The target is a DUF2007 domain-containing protein from Pseudomonadota.

Target sequence: MRAVLKTTDPVVLDFAANLLSQEGIESVVFDAHASVMDGSMGFLPRRLMVLDGDFARADTLLRAAVPDAM

Starting minibinder sequence: NLEEEKEEKRKLYKRIYKARFNHFLRLLKESEEKREKFLKFLKRYVKKSPEKMETFKEFIKEQDSEYEEVKEKFKAVLEN

In silico complex, binder last:
């Protein structure tokens, strides 16, 4: 799987996952793995992962839908 | 071919508007706070252009009449 989107904004992440699902693209959200124990780091990026074969389609869709998050 | 490229771009934006509309519908069940955050997100990232606005109008006409109240709220956000 490859990361198609990395964002700290939960609104962007939630919408992006739903857009991909609508287009028949499976996705999984990975949190930044943390050794991070500091509560002030609550804005660590989360990654939206897709299958390698779906990356090109997902990338095209997300660049059109949420260009600022890319 | 330029005509094929334009048509594919138009289809892409219709799918994006459909995703935005469906996500808004989902948020109606969750909370007003999440819905308002999503509307602010839409206003920030939606660019006004003749092509995008025309595609939006076509998308809205295609939506089911039972969602008329939701369609008006969504339309008002994107037009203002």
């Amino acid at each position: 799987m490859r990361a198609v989107l990395k964002t700290t904004d939960p609104v962007v992440l939630d919408f992006a996952a739903n857009l991909l699902s609508q287009e028949g693209i499976e996705s999984v959200v990975f949190d930044a793995h943390a050794s991070v124990m500091d509560g002030s780091m609550g804005f660590l990026p989360r990654r939206l992962m897709v299958l390698d074969g779906d990356f090109a389609r997902a990338d095209t869709l997300l660049r059109a839908a949420v260009p600022d998050a890319m | 071919n330029l005509e094929e490229e334009k048509e594919e771009k138009r289809k892409l934006y219709k799918r994006i508007y459909k995703a935005r509309f469906n996500h808004f519908l989902r948020l109606l069940k969750e909370s007003e706070e999440k819905r308002e955050k999503f509307l602010k997100f839409l206003k920030r990232y939606v660019k006004k252009s003749p092509e995008k606005m025309e595609t939006f109008k076509e998308f809205i006409k295609e939506q089911d009449s039972e969602y008329e109240e939701v369609k008006e709220k969504f339309k008002a956000v994107l037009e203002n």

All structures and binding outcomes described here come from computation, not from experiment.

## Mutant 1

L12F/A19V is predicted to weaken binding relative to the starting design, which remains the running best. Originally, L12 in binder helix 1 rests against target A64, while binder A19 lies against target F15 and L19 and forms a backbone hydrogen bond with Q22. The mutant cannot be placed reliably on the target. Both side chains grow, so crowding is a plausible cause.

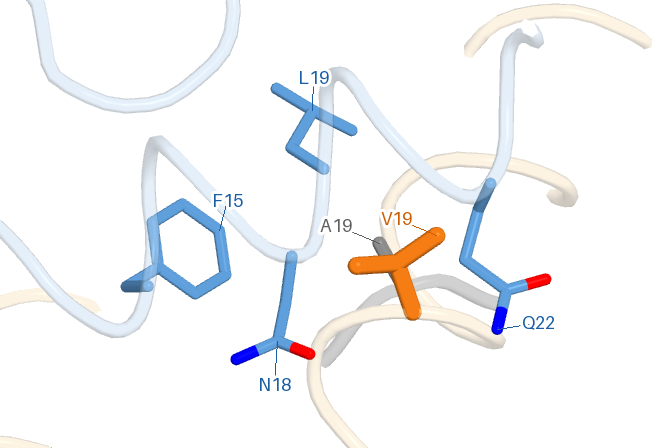
Binder A19V near target F15, L19 and Q22, with the old side chain in gray, the new one in orange and target residues in blue. The close-ups each come from a single predicted structure, whose polar contacts are dashed; the text goes by what most predictions agree on, which may be fewer bonds.

## Mutant 2

K18Q/H23P underperforms in silico and is dropped. Binder K18 only grazes target Q22, but binder H23 hydrogen-bonds to target D14 and N18 and lies against D14 and F15. No dependable complex emerges for the mutant. Proline would remove those hydrogen bonds and could distort helix 1, making it the likelier cause, though the replacements are not separated.

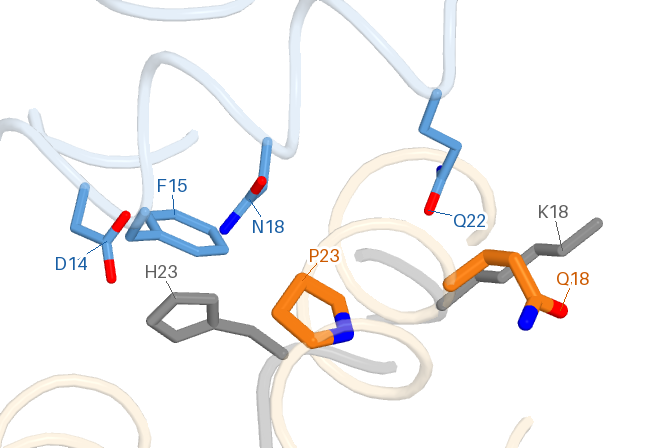
Binder K18Q/H23P overlaid on the earlier pose, with target D14, F15, N18 and Q22.

## Mutant 3

L12M/R20W is a poorer predicted binder than the running best. Before replacement, binder L12 meets target A64, and binder R20 lies along target F15 while hydrogen-bonding to the A65 backbone. Tryptophan may be too bulky here, but the mutant's placement is uncertain and either replacement could be responsible. Neither is kept.

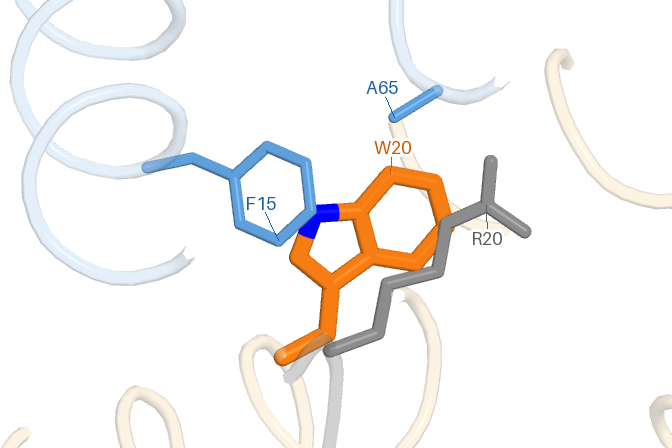
Binder R20W overlaid on the earlier pose, with target F15 and A65.

## Mutant 4

H23G alone is predicted to weaken binding, so histidine stays. Glycine removes the side chain that engages target D14, F15 and N18, and no well-defined binding mode remains. This suggests that the histidine contacts matter, although glycine may also loosen the helix.

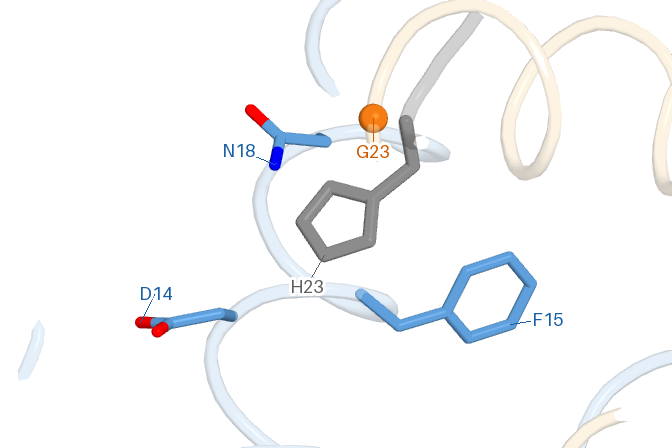
Binder H23G beside target D14, F15 and N18.

## Mutant 5

A19S/H23Y underperforms the running best in silico and is discarded. Serine puts a hydroxyl where binder A19 meets the nonpolar target residues F15 and L19. Tyrosine keeps a ring at binder position 23 but may be too long to reproduce the hydrogen bonds to target D14 and N18. Without a reliable model of the complex, both explanations are tentative.

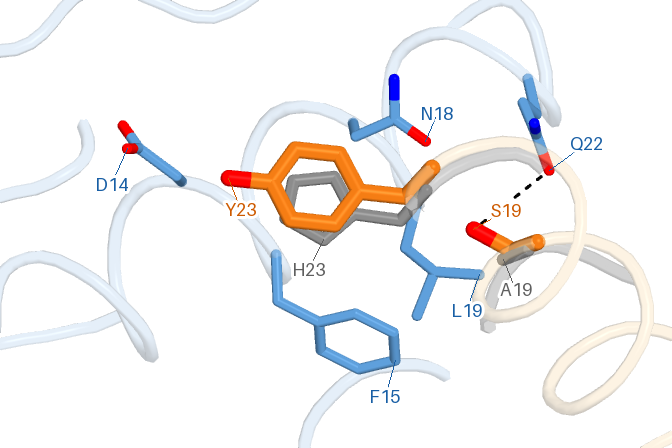
Binder A19S/H23Y with target D14, F15, N18, L19 and Q22.

## Mutant 6

I16W/Y45K gives a poorer predicted binder, leaving the running best unchanged. Binder I16 originally sits against target A64 and A65, and Y45 in binder helix 2 against target D68. The new contacts cannot be assigned with confidence. Lysine could in principle pair with the aspartate, but the bulk of tryptophan or the loss of the tyrosine ring may outweigh that.

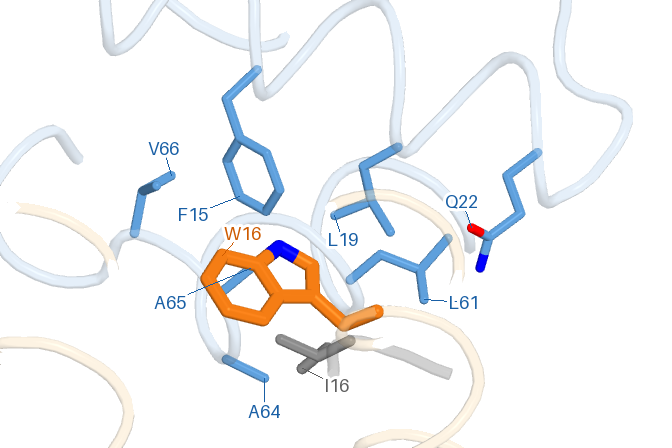
Binder I16W overlaid on the earlier pose, with target residues including L19, L61, A64 and A65.

## Mutant 7

R15L/A19N is predicted to weaken binding and is not retained. Binder R15 forms a salt bridge with target E23 and a backbone hydrogen bond with Q22. Leucine gives up the charge, while asparagine brings a larger, polar group to the position facing target F15 and L19. Either could contribute, and the mutant has no trustworthy pose to distinguish them.

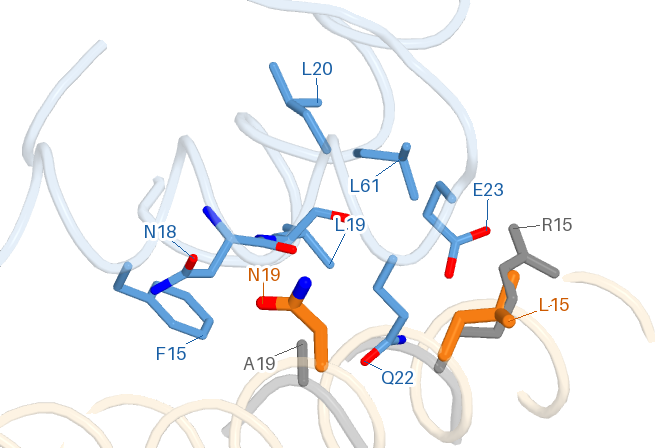
Binder R15L/A19N overlaid on the earlier pose, with target residues including F15, L19, Q22 and E23.

## Mutant 8

K18R/R20K is predicted to strengthen binding greatly and becomes the running best. Binder K20 preserves the arginine's contacts with target F15 and the A65 backbone, and binder R18 makes no persistent contact. Elsewhere, binder Y45 leaves target D68 to lie against A65 and hydrogen-bond to the A64 backbone. Binder R26 gains packing against target N18, while binder A19 loses touch with target L19. The smaller lysine may let the helices settle differently, but the local contacts do not explain so large a gain, and neither replacement can be credited alone.

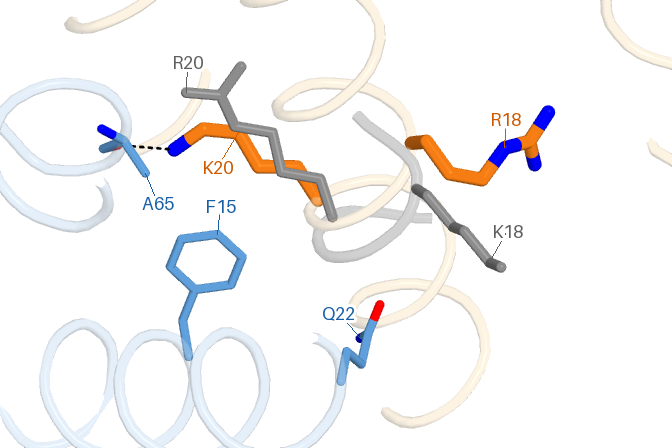
Binder K18R/R20K with target F15, Q22 and A65.

## Mutant 9

R15H/K37Y is a much poorer predicted binder and is set aside. Binder H15 trades the salt bridge to target E23 for a hydrogen bond and packing. Binder Y37 keeps the lysine's contact with target V11 and adds packing and a hydrogen bond with D9, but binder F41 loses target F15. The lost charge pair or lost aromatic contact may cost more than the additions return.

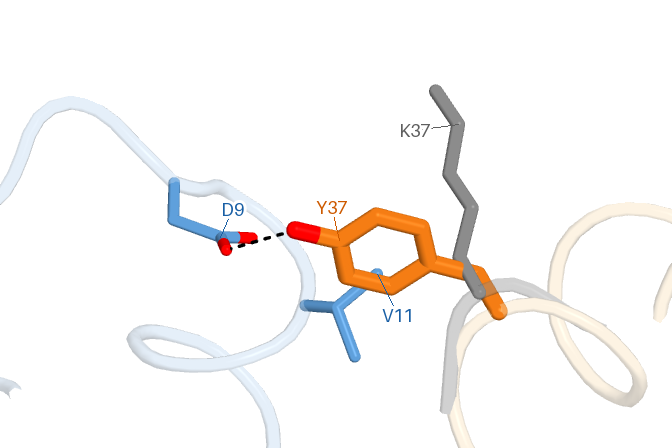
Binder K37Y next to target D9 and V11.

## Mutant 10

K20F outperforms the running best in silico and takes its place. Phenylalanine still contacts target F15 but gives up the hydrogen bond to the A65 backbone. Binder A19 regains target L19, and binder R15 and R18 engage target Q22. Binder L12 and Y45 lose their contacts with target A64, and binder R26 loosens against target N18. This single replacement suggests that an aromatic ring beside target F15 is worth more than the hydrogen bond.

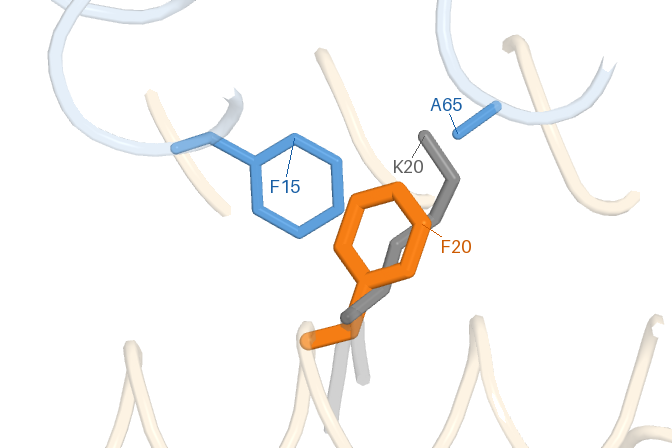
Binder K20F with target F15 and A65.

## Mutant 11

R15I/F41L is a better predicted binder and is carried forward as the running best. Binder I15 keeps the backbone hydrogen bond to target Q22 and rests against E23 in place of the salt bridge. Binder L41 holds target V12 and F15 but, unlike phenylalanine, does not reach V11 or V66. Binder L12 returns to target A64. Compact nonpolar side chains may seat the helices better, although the individual contributions are unresolved.

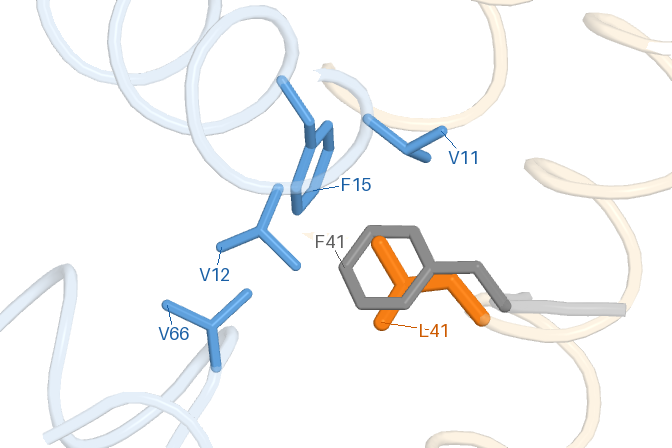
Binder F41L among target V11, V12, F15 and V66.

## Mutant 12

R26L leaves predicted binding about the same and is not adopted. Binder R26 lies against target N18, which leucine scarcely reaches. That contact therefore appears to contribute little.

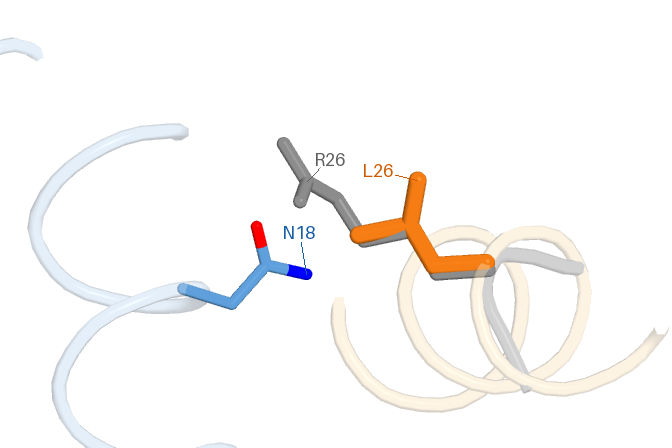
Binder R26L beside target N18.

## Mutant 13

F38K/Y45W underperforms severely in silico, and the running best stands. Binder F38 covers target V11 and F15, and binder Y45 meets target A65, whereas the mutant finds no credible bound arrangement. Placing a charge against the hydrophobic patch is a likely penalty, though the larger tryptophan may also interfere.

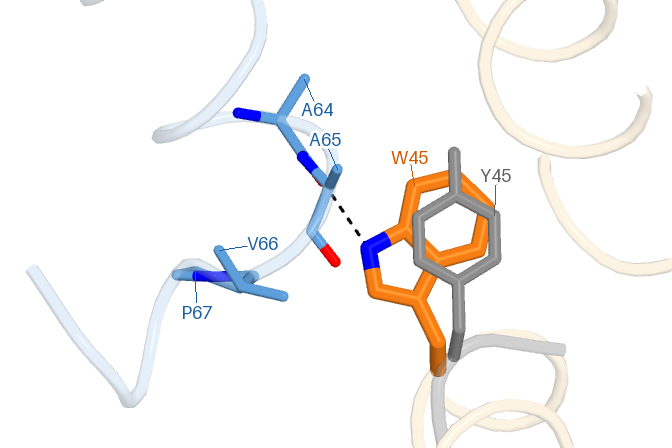
Binder Y45W with target A64, A65, V66 and P67.

## Mutant 14

R26I/K37E performs on a par with the running best in silico and is not kept. Binder I26 and E37 only brush target N18 and V11, respectively, where the previous side chains made fuller contact. Tolerance of both changes, including a charge reversal, suggests that these positions are peripheral.

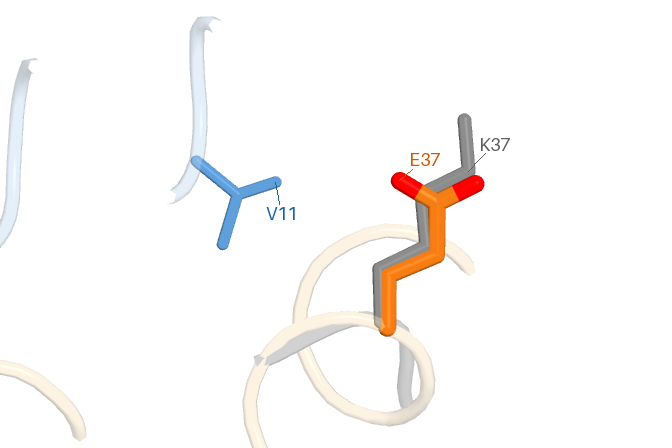
Binder K37E near target V11.

## Mutant 15

K37L makes no appreciable difference to predicted binding, so lysine remains. Leucine contacts target V11 as lysine does, presumably because the nonpolar stem of lysine already supplies what this contact needs.

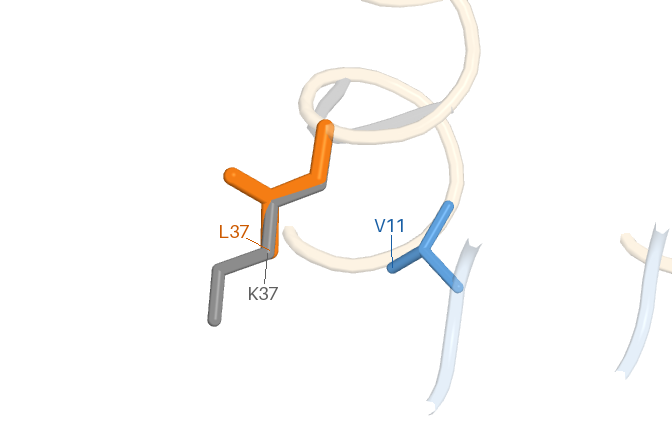
Binder K37L alongside target V11.

## Mutant 16

R18I is a comparable predicted binder, and the running best keeps arginine. Both side chains lean on target Q22, so this contact does not seem to depend on a positive charge.

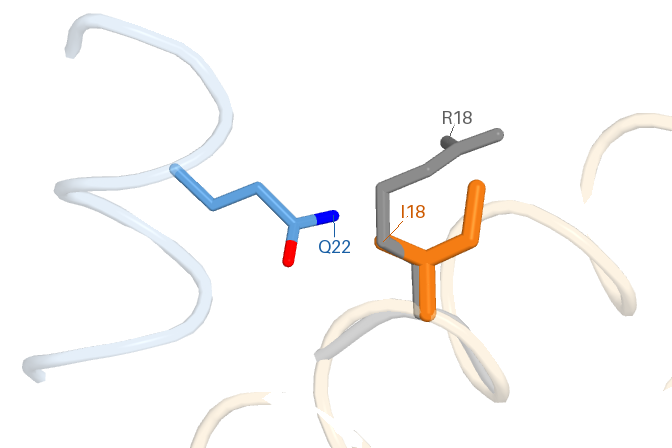
Binder R18I next to target Q22.

## Mutant 17

A19F/F38H is predicted to weaken binding sharply and is rejected. Binder A19 and F38 both adjoin target F15 in the running best, but neither new residue holds a stable contact. The binder shifts, detaching its I15 from target Q22 and E23 and its R18 from target Q22. Phenylalanine probably overfills the space that alanine occupies, and the more polar histidine may suit target V11 and F15 poorly.

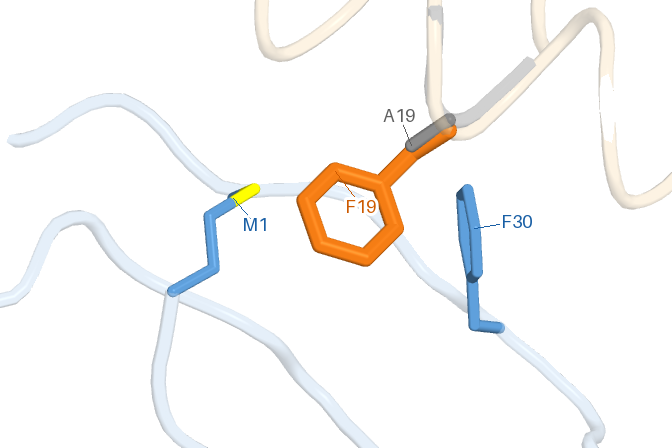
Binder A19F in a superposition of the two designs, with target M1 and F30.

## Overall best design

Mutant 11 is the overall best and a far better predicted binder than the starting design, from which it differs by R15I/K18R/R20F/F41L.

Final sequence: NLEEEKEEKRKLYKIIYRAFFNHFLRLLKESEEKREKFLKLLKRYVKKSPEKMETFKEFIKEQDSEYEEVKEKFKAVLEN

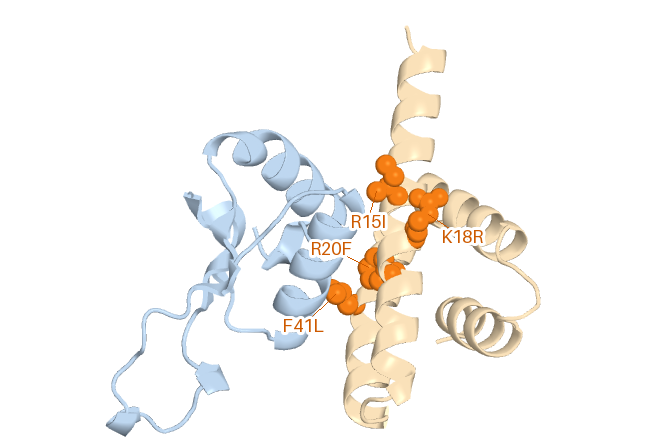
The final complex, with the target in pale blue, the binder in pale orange and side chains that differ from the start as orange spheres.

The predictions favor a binder that surrounds target F15 with closely fitting, mostly nonpolar side chains. In the confidently modelled final interface, these are binder A19, F20 and H23 from helix 1 and F38 and L41 from helix 2. Single replacements support phenylalanine over lysine at position 20 and histidine over glycine at 23. A small alanine at 19, phenylalanine at 38 and leucine at 41 are supported only by paired replacements.

Around this core, binder L12, I16 and Y45 cover target A64 and A65 with hydrophobic surface, and binder I15 meets target Q22 and E23 without a salt bridge. Binder N22 hydrogen-bonds to target Q22 and binder K48 pairs with target D68, though neither is varied. Binder positions 18, 26 and 37 accept aliphatic side chains with little predicted effect.

The predictions disfavor removing binder H23. With the caution that paired replacements require, they also argue against larger or polar residues at binder position 19, lysine or histidine at 38, and tryptophan at 16, 20 or 45. Overall, they favor preserving the fit around target F15 over adding contacts at the rim.